The target is an NlpC/P60 family protein from Campylobacter, possibly a single domain of it: MRVADLIGTPFSELDCFALVRKCYEIERGIVIPPARSPHDRAKMVFSEFLAEISSNWHRVNRQKGVCVALRYDMAHPKIVTHFGYMIDENHLIHTTSQTGAIMENIKIYEKLVEGYYDYK

The starting binder is a 120-residue nanobody (VHH): QLQLVESGGGLVQPGGSLRLSCEASGFTFTDYNAGWYRQAPGKQRELVAYIFSSGVIYYADSVKGRFTISRDNAKNTVYLQMNSLRPEDTAIYYCAKYVRIRPTRMSTYWGKGTPVTVSS

Modelled complex:
């Protein structure tokens, strides 16, 4: 299975962080533990999310195979609210309730990127 | 409500070729990602080919080397050239376009499908 095979997976089946975890498993053989309940996780900002699991995530430069954090919700522009996985230096895979999993050029989001993170 | 219109399907013998087209009726998109999907009787819909607005392309393994996705930006049309057709390619083929309407909001548009039957 390849990461591109996830295109079209509904958001209800894989939300944004679950998609990132699946990409790590598929491409890198790394099993990332799920966060707590989806209900609890949906209320957390990315920085609080990282603090809860911070021993296993660290900031990296833009590159293939890492998580990208986005200030995606224009109603909350200072908060990380979305995640994707970098399929190469120029493209991410991420998921929304409107599209499901989709691949896009990261340049579209460059002003919304908070940072890039890798799991140890 | 906006619909995509597929055309070019039909009945063809094994080894034959068909060219599918996908066009939006009465509306023009210039910056979108697009995909071709198929659904055979009794099976789940599967991704066949995907093209980014940048021109980067993905193919499912089952069609790689036989199918070619392309677009004509001047005609706002996406194509699927299907060569060396096999009975297992028999399905209803659907086109989807993923169009950005705001920085963090996308719309997905689907066609109603065009049937392709590969039979001797």
């Amino acid at each position: 299975m390849r990461v591109a095979d996830l295109i079209g997976t509904p958001f209800s089946e894989l939300d944004c962080f679950a998609l990132v975890r699946k990409c790590y498993e598929i491409e890198r053989g790394i099993v990332i533990p799920p966060a707590r309940s989806p209900h609890d996780r949906a209320k957390m900002v990315f920085s609080e999310f990282l603090a809860e699991i911070s021993s296993n995530w660290h900031r990296v430069n833009r590159q293939k195979g890492v998580c990208v954090a986005l200030r995606y919700d224009m109603a909350h522009p200072k908060i990380v609210t979305h995640f994707g996985y970098m399929i190469d230096e120029n493209h991410l895979i991420h998921t929304t309730s409107q599209t499901g999993a989709i691949m896009e050029n990261i340049k579209i989001y460059e002003k919304l990127v908070e940072g890039y993170y890798d799991y140890k | 409500q906006l619909q995509l219109v597929e055309s070019g399907g039909g009945l063809v013998q094994p080894g034959g070729s068909l060219r599918l087209s996908c066009e939006a009726s009465g509306f023009t998109f210039t910056d979108y990602n697009a995909g071709w999907y198929r659904q055979a009787p009794g099976k789940q819909r599967e991704l066949v080919a995907y093209i980014f607005s940048s021109g980067v392309i993905y193919y499912a393994d089952s069609v790689k080397g036989r199918f070619t996705i392309s677009r004509d930006n001047a005609k706002n049309t996406v194509y699927l050239q299907m060569n060396s057709l096999r009975p297992e390619d028999t399905a209803i083929y659907y086109c989807a376009k993923y169009v950005r309407i705001r920085p963090t909001r996308m719309s997905t548009y689907w066609g109603k499908g065009t049937p392709v039957t590969v039979s001797s």

The site on the target includes strand residues H91, T99 and I102 through N105, helix residues A4, D5, I108, Y109 and L112, and loop residues R2, I7, G8, Y72, M74 and Q98. It mixes hydrophobic side chains with charged and polar ones. Numbering runs sequentially along each chain, not by an antibody scheme, and residues below are the nanobody's unless marked as the target's.

All structures and binding outcomes here are predicted, not measured. Each mutant is made from the working design, meaning the best one so far. At first that is the starting nanobody, which has no reliable placement on the target.

### Mutant 1: Y50L

Y50L in CDR2 is expected to reduce affinity. Leucine stays hydrophobic but gives up the ring and hydroxyl. Neither version docks convincingly, so no particular contact can be blamed.

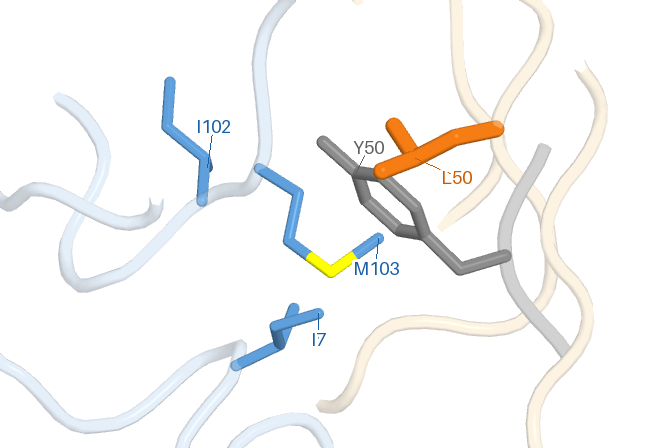
Y50L with target I7, I102 and M103, showing the old side chain in gray, the new one in orange and target residues in blue. In every panel, a dashed line is a polar contact in that particular model; the text counts only contacts that most of the models share.

### Mutant 2: Y58L, T104G, M106Y

Combining Y58L in CDR2 with T104G and M106Y in CDR3 is expected to reduce affinity. CDR2 loses a ring, while CDR3 gains one along with a flexible glycine. The pose remains uncertain, and the three effects cannot be separated.

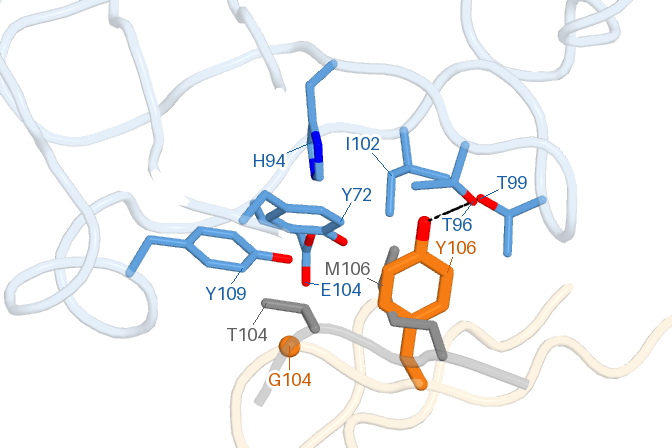
M106Y and T104G with target Y72, T99, I102, E104 and Y109.

### Mutant 3: Y50R

With Y50R, affinity is expected to fall. A long, positively charged side chain replaces the CDR2 aromatic. Since leucine also fares worse, tyrosine may offer something both lack, though there are no dependable contacts to check.

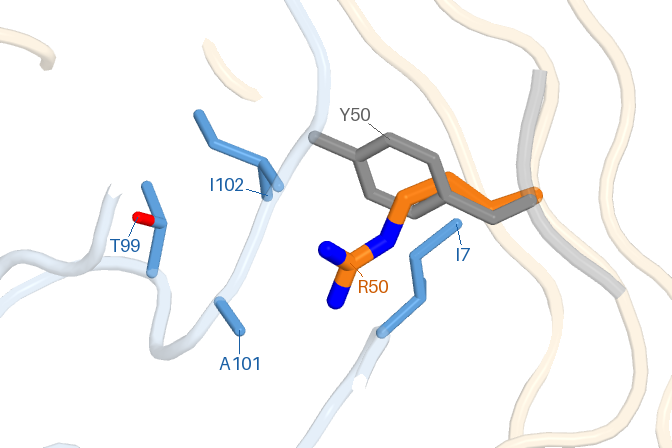
Y50R with target I7, T99, A101 and I102, the old binder overlaid on the new pose.

### Mutant 4: F52Y

The CDR2 substitution F52Y is expected to reduce affinity. It adds only a hydroxyl, making the side chain longer and more polar. Extra length may be unwelcome here, but the placement is too uncertain to tell.

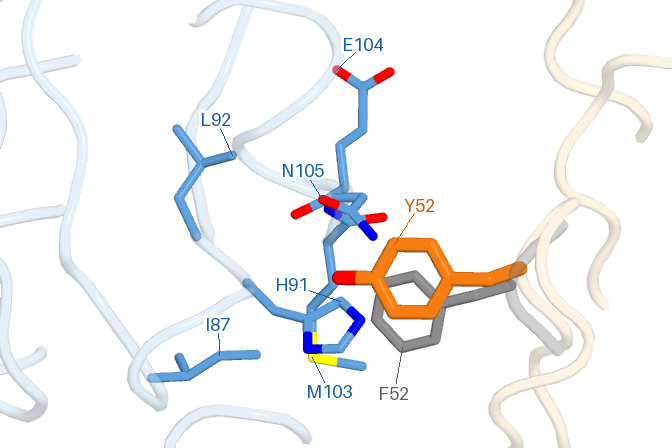
F52Y with target I87, H91, M103, E104 and N105.

### Mutant 5: N33D, Y98F

Together, N33D in CDR1 and Y98F in CDR3 are expected to reduce affinity. One turns a neutral amide into a negative charge, and the other removes a hydroxyl. No trustworthy interface is available to explain the loss.

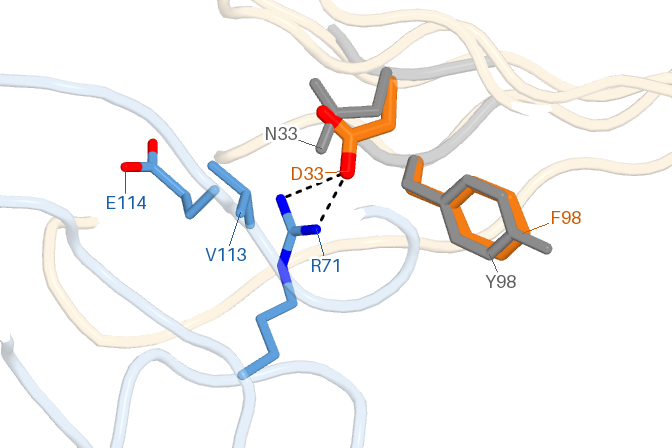
Y98F and N33D with target R71, V113 and E114, the old binder overlaid on the new pose.

### Mutant 6: R100Y

R100Y in CDR3 lowers the expected affinity. A flexible cation becomes a neutral ring, so the charge may matter, although neither pose is firm enough to identify a partner.

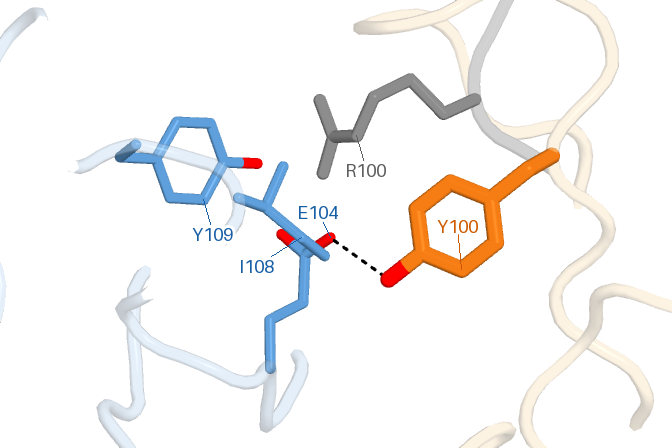
R100Y with target E104, I108 and Y109.

### Mutant 7: Y50F, R105H

Pairing Y50F in CDR2 with R105H in CDR3 is expected to reduce affinity. Position 50 keeps its ring and loses its hydroxyl, while position 105 becomes shorter and mostly neutral. Docking stays unresolved, and either could be responsible.

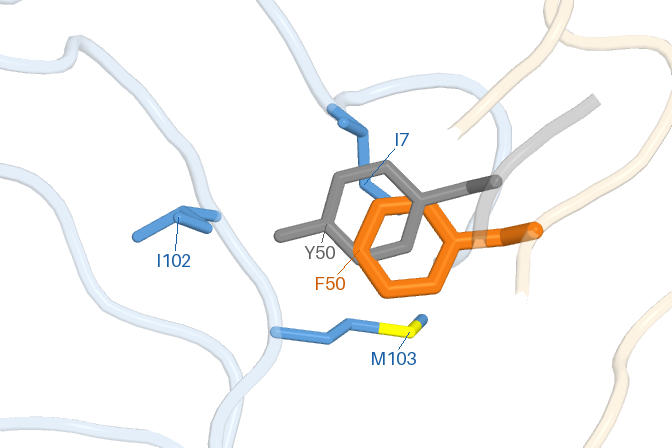
Y50F with target I7, I102 and M103.

### Mutant 8: R100M, R105Q

Reduced affinity is expected from R100M with R105Q. The pair strips two positive charges from CDR3. That fits a useful role for R100, but the second substitution and the unsettled pose leave this unproven.

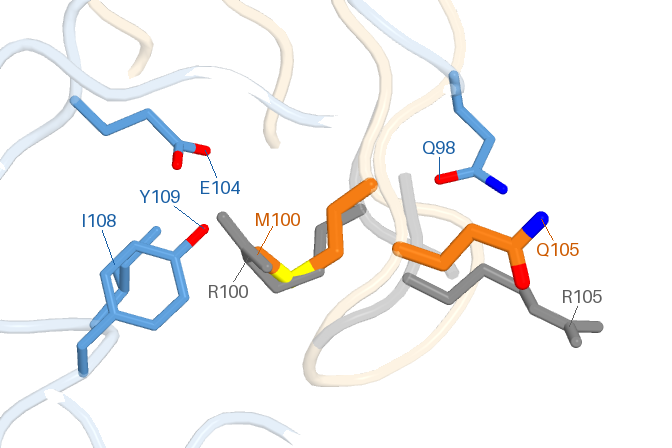
R100M and R105Q with target Q98, E104, I108 and Y109.

### Mutant 9: N33Q, Y58L, R105K

N33Q, Y58L and R105K, one in each CDR, are expected to leave affinity about unchanged. The amide at 33 and the charge at 105 survive, while 58 loses its ring. No clear pose emerges, and the starting nanobody remains the working design.

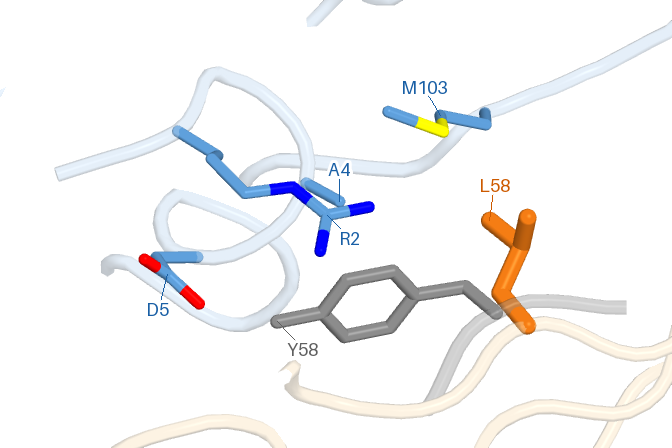
Y58L with target R2, A4, D5 and M103.

### Mutant 10: Y98A, M106D

In CDR3, Y98A plus M106D is expected to reduce affinity. Both remove hydrophobic surface, and aspartate is costly to bury. With no credible docking, that explanation rests on chemistry alone.

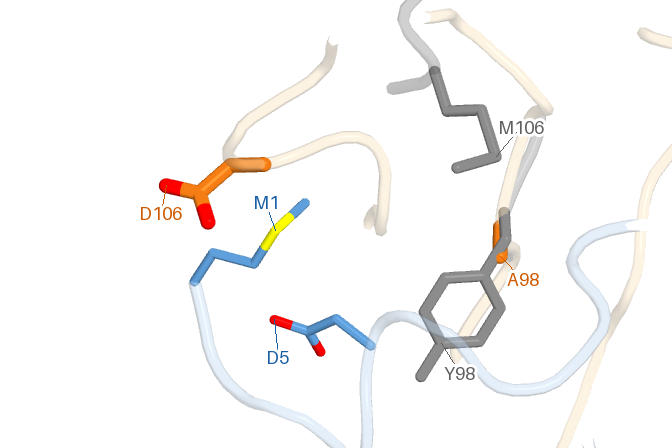
M106D and Y98A with target M1 and D5, the old binder overlaid on the new pose.

### Mutant 11: S54D, Y58M, M106Y

S54D and Y58M in CDR2, with M106Y in CDR3, are expected to enhance affinity greatly. The nanobody now takes a well-defined pose. D54 hydrogen-bonds to target N105, and M58 rests against target I87 and M103.

Y106 lies against target T99, I102 and E104, hydrogen-bonds to target E104 and Y109, and makes a backbone hydrogen bond to target Q98. Tyrosine plausibly suits this mixed patch because its ring covers nonpolar surface while its hydroxyl meets polar partners. Still, M106Y is also part of the poorer mutant 2, so the credit belongs to the combination. All three substitutions enter the working design.

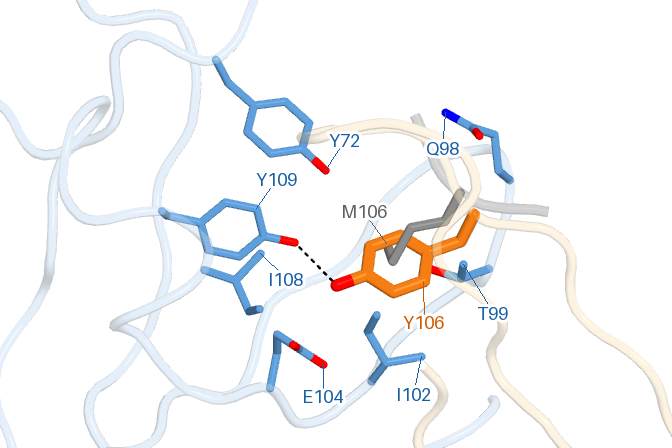
M106Y with target Q98, T99, I102, E104 and Y109.

### Mutant 12: N33P, Y106F

N33P in CDR1 with Y106F in CDR3 is expected to reduce affinity sharply. N33 hydrogen-bonds to target E104 and the backbone of target M103, whereas proline, which has no donor, only grazes that methionine. F106 still touches target T99 and I102 but lacks the bonds to target Q98, E104 and Y109. Target E104 thus loses two partners at once, a likely cost that cannot be assigned to one substitution.

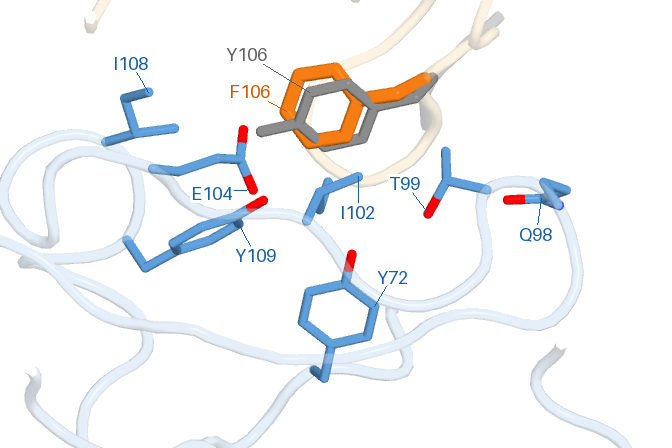
Y106F with target Q98, T99, I102, E104 and Y109.

### Mutant 13: T104P, T108A

The CDR3 pair T104P and T108A is expected to reduce affinity. Locally little changes: P104 sits against target Y72 as threonine does, and A108 brushes target T99 where T108 brushes target Q98 and T99. Between them, however, Y106 loses its bonds to target Q98 and Y109, suggesting a shift in the loop. New contacts from L47 to target D5 and from Y98 to target I7 apparently do not compensate.

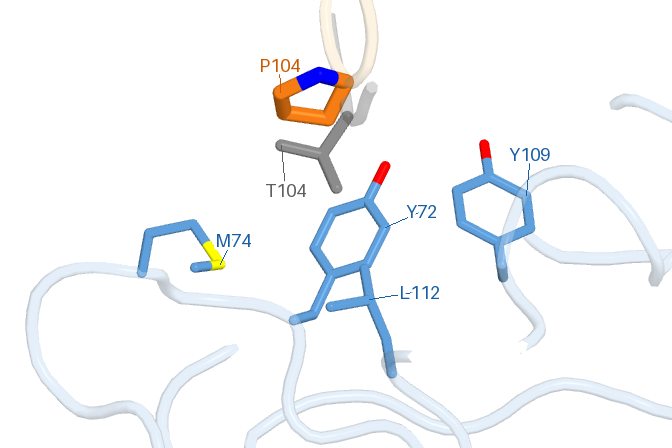
T104P with target Y72, M74, Y109 and L112.

### Mutant 14: F52W, T108A

For F52W in CDR2 with T108A in CDR3, a large reduction in affinity is expected. F52 lies against target H91, M103 and E104 in the working design, while the mutant no longer docks reliably. Crowding by the larger indole is plausible, since mutant 13 carries T108A and keeps a pose, but neither substitution is tested alone.

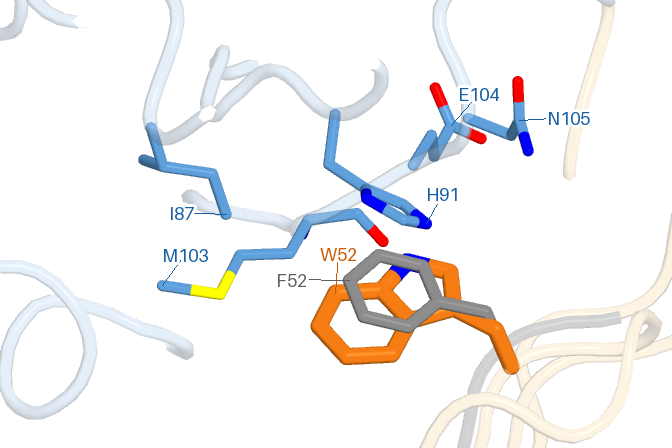
F52W with target I87, H91, M103, E104 and N105.

### Mutant 15: Y98A

On its own, Y98A in CDR3 is expected to reduce affinity. The tyrosine covers target I102, whereas alanine makes no lasting contact. N33 also loses its bond to target E104, Y50 its bond to the backbone of target M103, and T104 its contact with target Y72. Although L47 gains a bond to target D5 and F52 reaches target I87, the ring seems to help seat the wider interface.

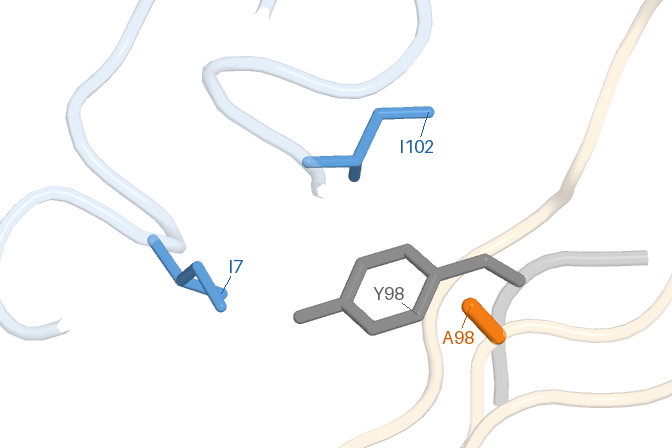
Y98A with target I7 and I102.

### Mutant 16: M58Y, I101L

M58Y, which restores the starting CDR2 residue, and I101L in CDR3 are together expected to enhance affinity. Position 58 keeps its contact with target M103 and trades target I87 for A4, on a target helix. Neither residue at 101 touches the target consistently, though an effect on loop shape is possible. Framework K64 ends up near target R2, a potentially repulsive pairing, so the contacts explain the gain only partly. Both substitutions are carried forward.

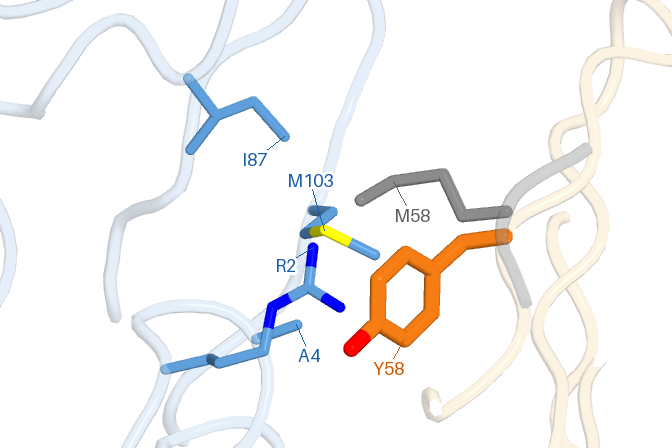
M58Y with target R2, A4, I87 and M103.

### Mutant 17: F52A

F52A in CDR2 is expected to enhance affinity by a wide margin. The ring's contacts with target H91, M103 and E104 shrink to a light touch on target M103. Elsewhere, D54 gains a hydrogen bond to target H91, Y58 gains one to target R2, and Y37 shifts from target I7 to G8. N33 loses its bond to the backbone of target M103, and Y58 also leaves that residue.

A reasonable inference is that the ring keeps its neighbours from settling into better positions, which fits the poorer results with tyrosine and tryptophan here. The substitution is kept.

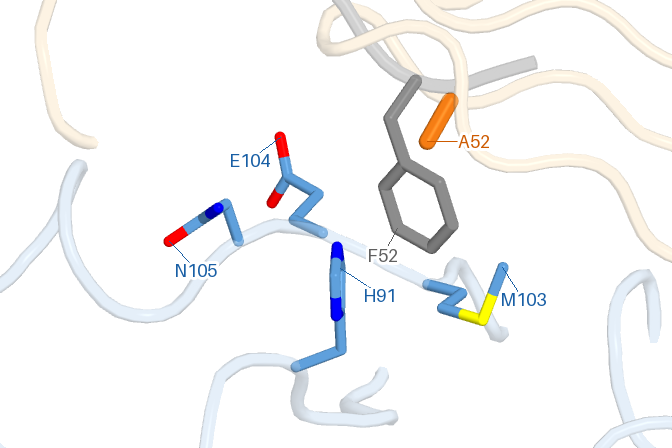
F52A with target H91, M103, E104 and N105.

### The resulting design

The best design carries F52A, S54D, I101L and M106Y, and its predicted affinity is far above that of the start: QLQLVESGGGLVQPGGSLRLSCEASGFTFTDYNAGWYRQAPGKQRELVAYIASDGVIYYADSVKGRFTISRDNAKNTVYLQMNSLRPEDTAIYYCAKYVRLRPTRYSTYWGKGTPVTVSS

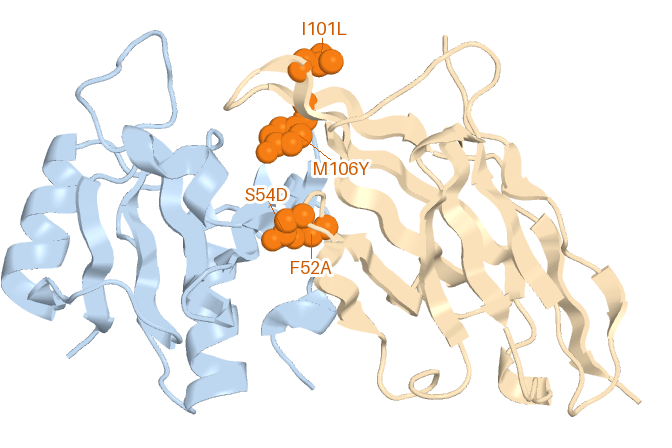
The whole final complex, with the target in pale blue, the binder in pale orange and side chains that differ from the start as orange spheres.

### What this target wants

The predictions favor tyrosines over the target's strand residues, with polar partners around them. Y106 combines packing on target T99 and I102 with hydrogen bonds to target E104 and Y109. Y98 also covers target T99 and I102, while Y50 meets target I7 and M103 and bonds to the latter's backbone. Target E104 additionally takes a hydrogen bond from the N33 amide and a salt bridge from R100.

In CDR2, the favored arrangement is a small residue at 52, an aspartate at 54 for target H91 and N105, and a tyrosine at 58 for target R2, A4 and D5. In CDR3, T104 and T108 bond to the backbone of target Y72 and Q98, respectively. The framework contributes too: Y37, R45 and L47 engage the target's I7 and G8 loop, and D61 forms a salt bridge with target R2.

The predictions argue against bulk at 52, leucine or arginine at 50, alanine at 98 and removing the charge at 100. On evidence from combined substitutions only, they also disfavor proline at 33 or 104 and losing the hydroxyl at 106 or 108.